Designing a minibinder against a four helix bundle protein

The target, a four helix bundle protein from a Planctomycetota bacterium: MTPARDRCGGLGRSHTTMARFTRLDVWQEARTMLRMVSDATRGMRAEGDLKSQMRRAAISVASNIAEGAERGSDAEFKRFLAIARASNAEVEAQATIAGDLRCLAQADSDRLVRQCDRIGRMLNRLMAAMAPPG

The starting binder, 73 residues long: MDEEEDDEEEEFKKALLKSKSFRSAVKTAVPKNIDKGIKYAEKRANDSKLSKDKRLYFKVLLAVLKKKKKKLQ

Predicted structure:
Amino acid sequence: MTPARDRCGGLGRSHTTMARFTRLDVWQEARTMLRMVSDATRGMRAEGDLKSQMRRAAISVASNIAEGAERGSDAEFKRFLAIARASNAEVEAQATIAGDLRCLAQADSDRLVRQCDRIGRMLNRLMAAMAPPG
Amino acid sequence: MDEEEDDEEEEFKKALLKSKSFRSAVKTAVPKNIDKGIKYAEKRANDSKLSKDKRLYFKVLLAVLKKKKKKLQ
Repeated sequence: MTPARDRCGGLGRSHTTMARFTRLDVWQEARTMLRMVSDATRGMRAEGDLKSQMRRAAISVASNIAEGAERGSDAEFKRFLAIARASNAEVEAQATIAGDLRCLAQADSDRLVRQCDRIGRMLNRLMAAMAPPG
Repeated sequence: MDEEEDDEEEEFKKALLKSKSFRSAVKTAVPKNIDKGIKYAEKRANDSKLSKDKRLYFKVLLAVLKKKKKKLQ
């Protein structure tokens, strides 16, 4: 009994179809985070490029998870996940900065930070489940 | 500190330094607010309430900003 729950891959389509990265819970959470960043930053002034920095970092999280999942080896996948992990830390830091600067409401900053923390734990678990690169 | 953590830390730093978003954040901080950026990054890098990855982000930012400040002088 394998309840079709690749827990790392998540909300999994039942059988067969291989849009590989779309079956990863962490990719779905990264999509959610990108939407949250887009919404939270919509009203931000373009001061100091913080808006574009946050959006770019959020895109990088999702795209690197997806690109890594399309690679042919765990070692390559893990390298892309490391990039996603660093980009996720960027979003988390930038949300903190934006809250401190009052460019975002503290509640929006806190929600983004919690989402980034969730993604970070998922990335760590996924990377730990794979062979070392090399 | 164990060897695996050091390797993960180095990969994290490497990815961050190559990031377009990170490079943009550094450029934004340099012209007018570099001392404020350094102070803020130092405070956050030492904040034990932050996640390990977030502290590491600010440690990398701090090192880069200090190096840039030195070149501006």

The site lies on the target's helices, where nonpolar Ile83, Ala86, Ala89, Ala93 and Ile97 run alongside charged Arg85, Glu90, Glu92 and Asp100, with Gln53 nearby. All structures and binding effects here are model predictions, and experiments might disagree. Each variant makes substitutions in the reference, the best binder so far.

Binder Ser21, in helix 2, hydrogen-bonds to target Gln94 and the Gln53 backbone. What would you expect from S21R?

Prediction: Expect much weaker binding. No reliable bound arrangement emerges, perhaps because this starting interface cannot easily fit a long side chain where serine sits.

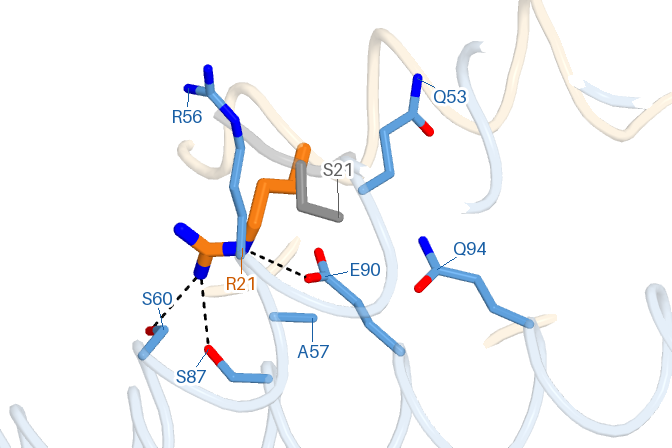
S21R near target Gln53, Glu90 and Gln94, with the old side chain gray, the new one orange and target residues blue. These views use one predicted model apiece and draw its polar contacts as dashes; the description keeps to bonds found in a majority of the models.

Binder Asp53, in helix 4, forms a salt bridge with target Arg85. Does D53E improve binding?

Prediction: No, it is a regression. The binder sits differently, and its Glu53 finds no lasting partner. The charge is unchanged, so length probably matters.

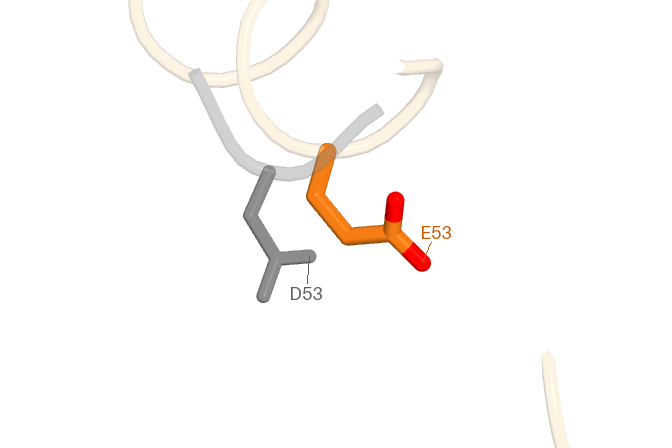
D53E, with the old binder overlaid on the new pose.

Binder Ala15, in helix 1, rests against target Ile83, while binder Ala25, in helix 2, grazes target Gln53. Does A15R/A25L weaken the interaction?

Prediction: Yes, greatly. The binder has no clear placement. Arginine may suit the nonpolar patch poorly, but neither substitution is tested alone.

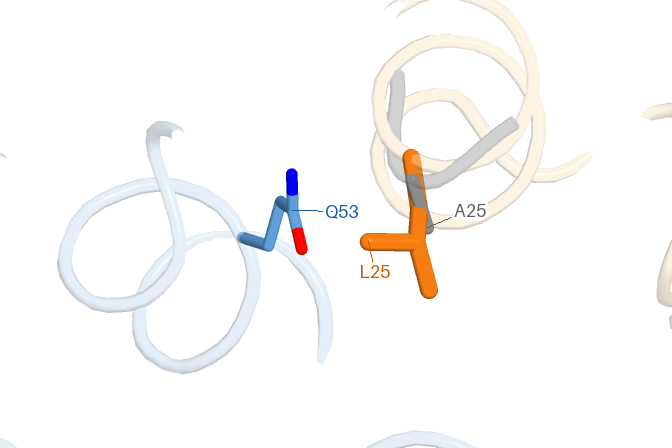
A25L near target Gln53, overlaid on the reference pose.

Binder Phe12 covers target Arg85, Ala86 and Ala89; binder Lys20 brushes target Arg56; binder Tyr57 lies against target Glu90 and Ala93. Is F12Y/K20M/Y57F likely to make the binder stickier?

Prediction: No, likely far less sticky. No convincing complex forms. Adding or removing a ring hydroxyl could upset close packing, though the cause is not isolated.

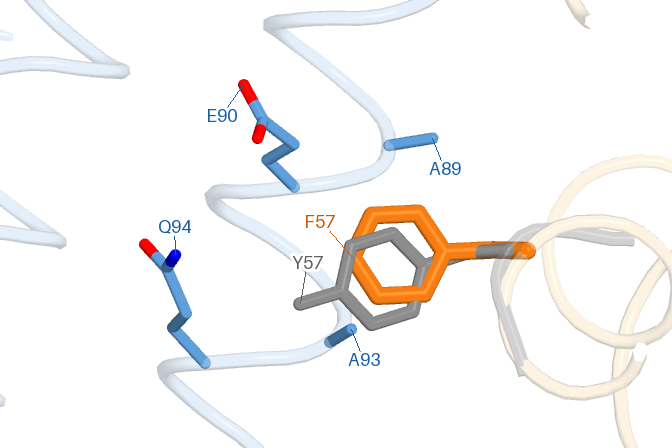
Y57F near target Glu90 and Ala93, overlaid on the reference pose.

Binder Tyr40, in helix 3, touches target Ile97 and hydrogen-bonds to Asp100. Binder Lys54, in helix 4, pairs with target Glu92, touches Ala93 and hydrogen-bonds to Thr96. With Y40H/K54R, does the binder hold on any differently?

Prediction: Yes, its hold loosens. Binder Arg54 keeps the polar links but leaves target Ala93, and binder His40 only skims target Asp100. Lost nonpolar packing at either position may be responsible.

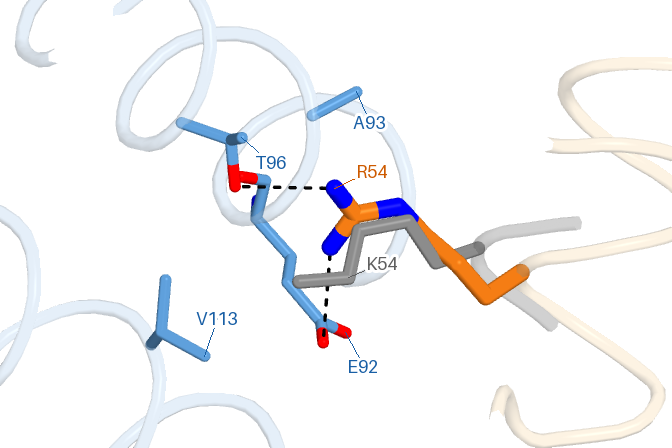
K54R near target Glu92, Ala93 and Thr96.

Binder Phe22, in helix 2, hydrogen-bonds through its backbone to target Glu90. What happens to binding with F22Y?

Prediction: It gets much weaker, with no dependable docking. Tyrosine offers the same backbone, so that contact does not explain the loss.

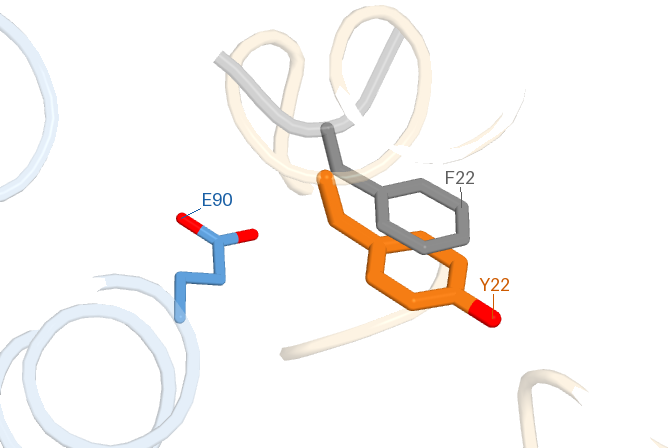
F22Y near target Glu90.

Binder Leu16, in helix 1, leans on target Glu90. What would you expect from L16I?

Prediction: Expect far weaker binding. The bound position becomes uncertain. Isoleucine branches closer to the backbone, which may spoil the fit or strain the helix.

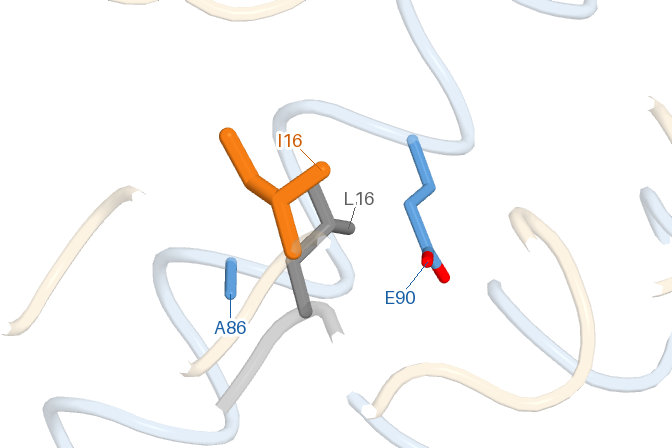
L16I near target Ala86 and Glu90.

Binder Phe58, in helix 4, covers target Ala93 and Ile97. Does F58L improve binding?

Prediction: No, it is a large regression. No well-defined complex remains, possibly because the smaller leucine cannot fill the space over this nonpolar patch.

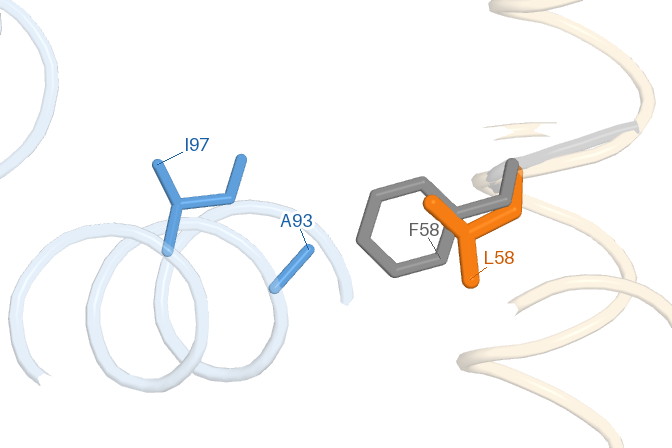
F58L near target Ala93 and Ile97, overlaid on the reference pose.

Binder Ser21 still hydrogen-bonds to target Gln53 and Gln94. Does S21Q weaken the interaction?

Prediction: Yes, it does. The glutamine reaches target Gln53, Arg56 and Ala57 and hydrogen-bonds to Glu90, but serine's bonds disappear. Broader contact apparently does not repay that loss here.

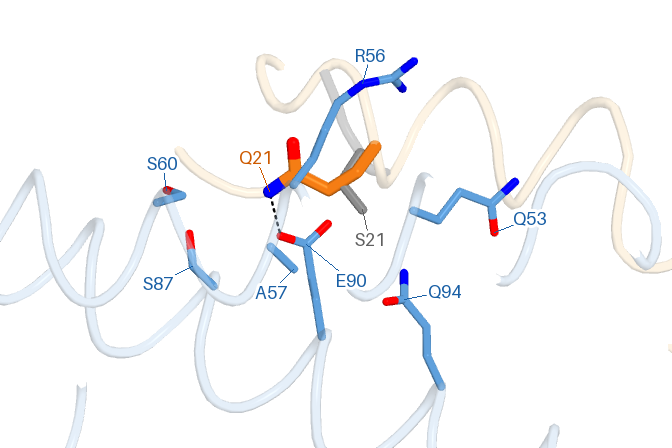
S21Q near target Gln53, Arg56, Ala57 and Glu90.

Binder Ala25 lightly touches target Gln53, and binder Lys52, in helix 4, sits near the similarly charged target Arg85. Is A25L/K52Y likely to make the binder stickier?

Prediction: Yes, likely stickier, and this becomes the reference. Both new side chains only graze those same neighbors, while binder Thr28 gains contact with target Asp49. Relief of charge repulsion is plausible, though either substitution could contribute.

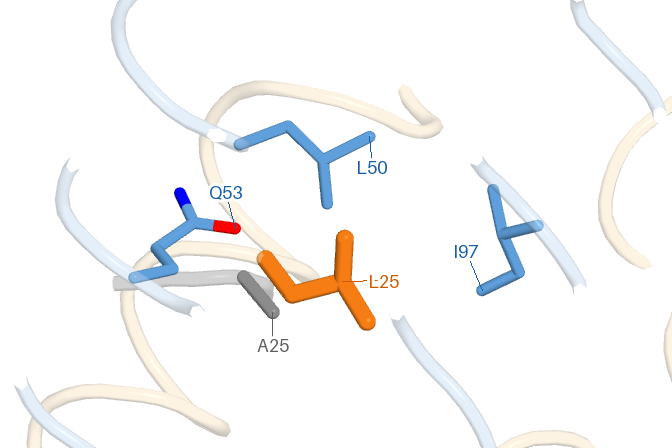
A25L near target Leu50, Gln53 and Ile97.

Binder Lys54 has a salt bridge to target Glu92, a hydrogen bond to Thr96 and contact with Ala93. With K54L, does the binder hold on any differently?

Prediction: Yes, it holds on better, and K54L joins the reference. Leucine gives up both polar links but stays against target Glu92 and Ala93. A nonpolar side chain may be cheaper to bury here than a charge.

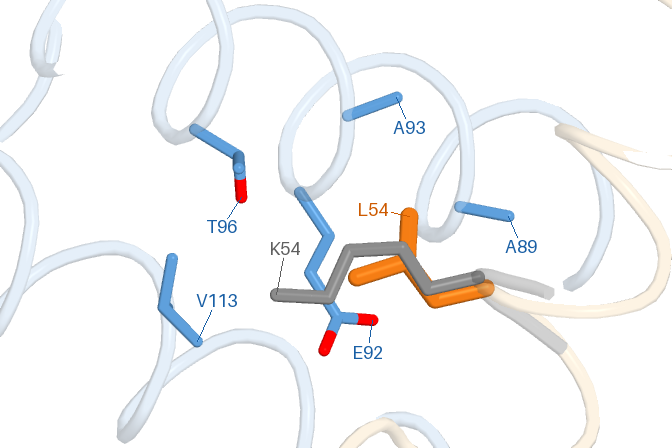
K54L near target Glu92, Ala93 and Thr96.

Binder Tyr40 lies against target Ile97 and hydrogen-bonds to Asp100. What happens to binding with Y40R?

Prediction: It gets much weaker. Arginine could in principle pair with target Asp100, yet makes no persistent contact. As with histidine, the missing combination of tyrosine's ring and hydroxyl may matter.

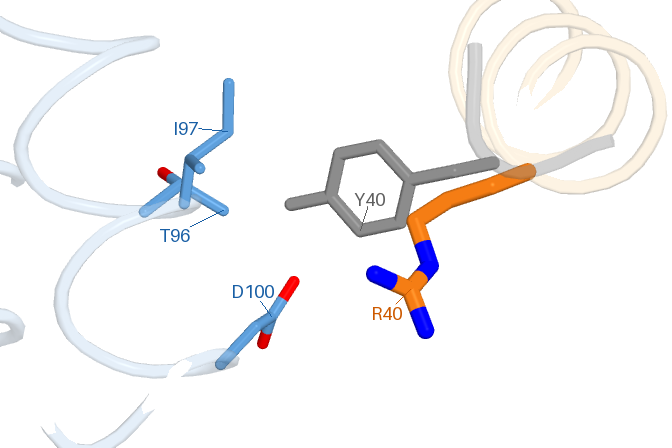
Y40R near target Thr96, Ile97 and Asp100.

Binder loop residues Ser19 and Ser51 hydrogen-bond to target Glu90 and Glu92, respectively. What would you expect from S19P/S51R?

Prediction: Expect much weaker binding. The binder finds no trustworthy placement. Proline removes a hydroxyl and constrains the backbone, while arginine adds bulk; either could disrupt a loop.

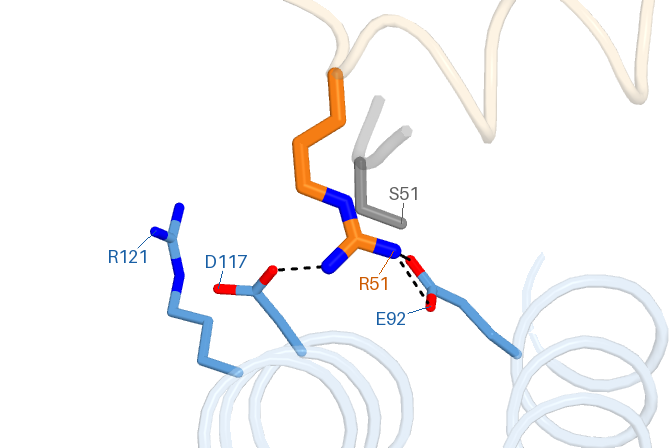
S51R near target Glu92, Asp117 and Arg121.

In the reference, binder Glu8 pairs with target Lys78 and touches Met127; binder Ser19 bonds to target Glu90; binder Tyr57 covers target Ala89, Glu90 and Ala93. Does E8K/S19V/Y57M improve binding?

Prediction: No, it is a large regression, leaving no credible complex. A reversed charge, a lost hydrogen bond and a lost ring are all possible causes.

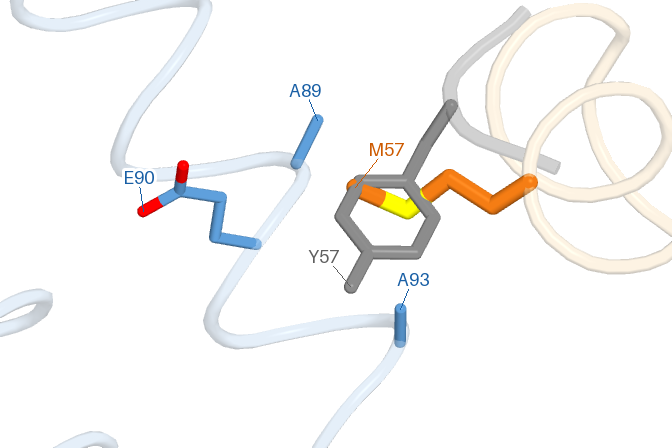
Y57M near target Ala89, Glu90 and Ala93.

Binder Phe12, in helix 1, rests on target Arg85, Ala86 and Ala89, and binder Ser51 bonds to target Glu92. Does F12K/S51Q weaken the interaction?

Prediction: Yes, severely. The docking is unresolved. Lysine would replace ring packing with a positive charge beside target Arg85, although the loop substitution may also hurt.

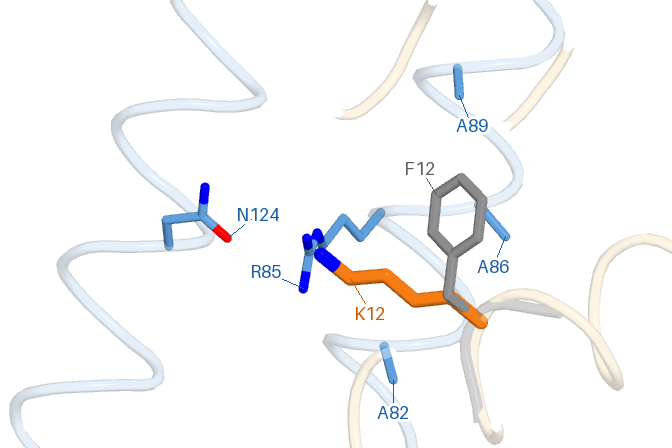
F12K near target Arg85, Ala86 and Ala89, overlaid on the reference pose.

Binder Ala15 touches target Ile83, while binder Ser19 and Ser24 hydrogen-bond to target Glu90 and Gln53, respectively. Is A15I/S19H/S24N likely to make the binder stickier?

Prediction: No, likely less sticky. Isoleucine spans target Ala82, Ile83 and Ala86; histidine touches target Ala86 and Ser87 and still bonds to Glu90; asparagine scarcely reaches target Gln53. The lost hydrogen bond or a crowded loop might outweigh the added packing.

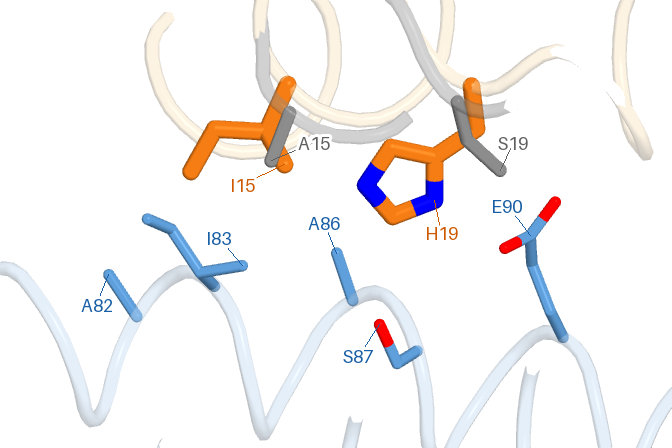
A15I and S19H near target Ile83, Ala86 and Glu90.

Binder Ala15 offers target Ile83 just a methyl group. With A15I alone, does the binder hold on any differently?

Prediction: Yes, it holds on better, and A15I enters the reference. Isoleucine again spans target Ala82, Ile83 and Ala86, probably burying more nonpolar surface. This points to S19H, S24N or both as the previous variant's liability.

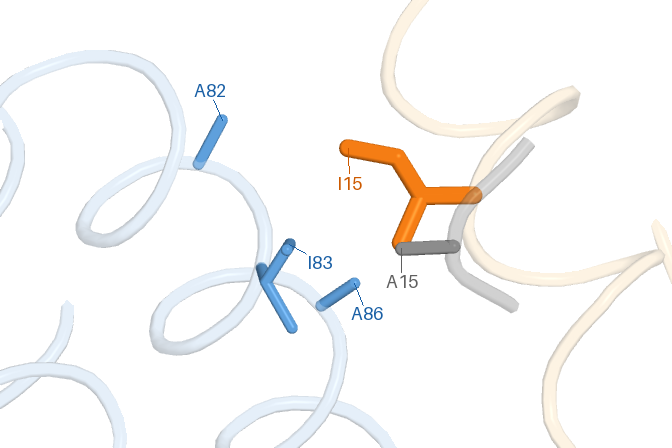
A15I near target Ala82, Ile83 and Ala86.

Binder Glu8 now pairs with target Arg85, and binder Ser21 only skims target Gln53, Arg56, Ala57, Glu90 and Gln94. Binder Lys32, in a loop, has no stable target partner. What happens to binding with E8D/S21R/K32Q?

Prediction: It improves, and all three are kept. Binder Arg21 lies against target Gln53, Arg56 and Ala57, hydrogen-bonds to Ser87 and forms a salt bridge with Glu90. Binder Asp8 merely brushes target Arg85, and binder Gln32 stays unengaged. S21R alone was very unfavorable in the starting binder, but here serine has no firm hydrogen bonds to lose. That may explain the reversal, though the accompanying substitutions could also contribute.

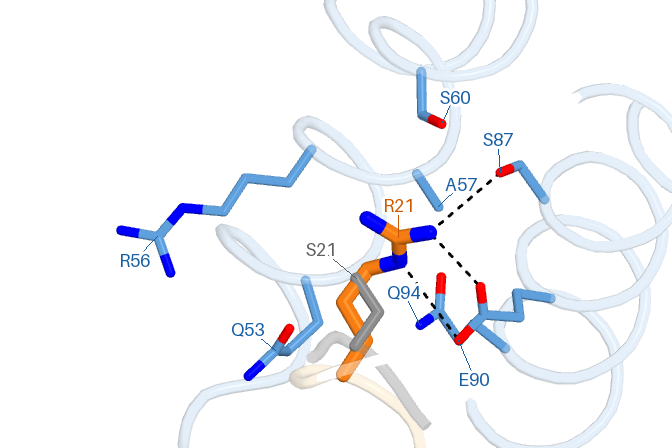
S21R near target Gln53, Arg56, Ser87 and Glu90.

The best design overall carries E8D/A15I/S21R/A25L/K32Q/K52Y/K54L and is predicted to bind far better than the start.

Its sequence: MDEEEDDDEEEFKKILLKSKRFRSLVKTAVPQNIDKGIKYAEKRANDSKLSYDLRLYFKVLLAVLKKKKKKLQ

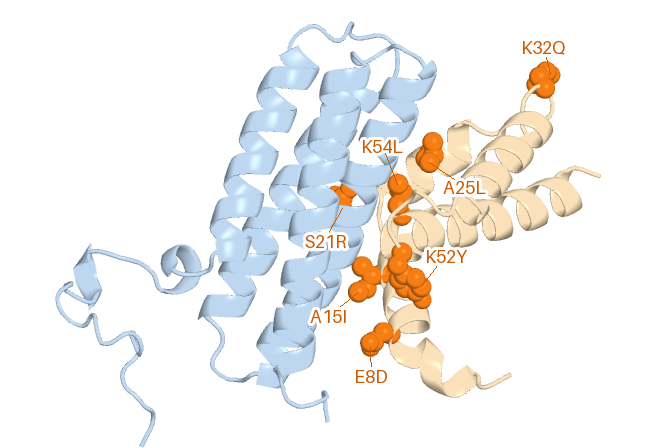
The final complex, with the target pale blue, the binder pale orange and side chains that differ from the start as orange spheres.

The predictions favor a binder that covers the target's nonpolar strip, from Ala82 to Ile97, with well-fitted hydrophobic side chains: aromatic Phe12, Tyr57 and Phe58, and aliphatic Ile15, Leu16 and Leu54. Binder Ile15 and Leu54 each bring a predicted gain on their own.

Around that strip, they favor polar groups with suitable reach. Binder Ser19, the Phe22 backbone and, in the final context, Arg21 converge on target Glu90. Binder Tyr40 and Arg44 hold target Asp100, binder Ser51 bonds to target Glu92, and binder Asp53 pairs with target Arg85.

The predictions argue against trading binder Tyr40 for a charge and, more tentatively, against positive side chains near target Arg85. They also discourage assuming that similar residues are interchangeable, since L16I, F22Y, D53E and F58L each weaken computed binding.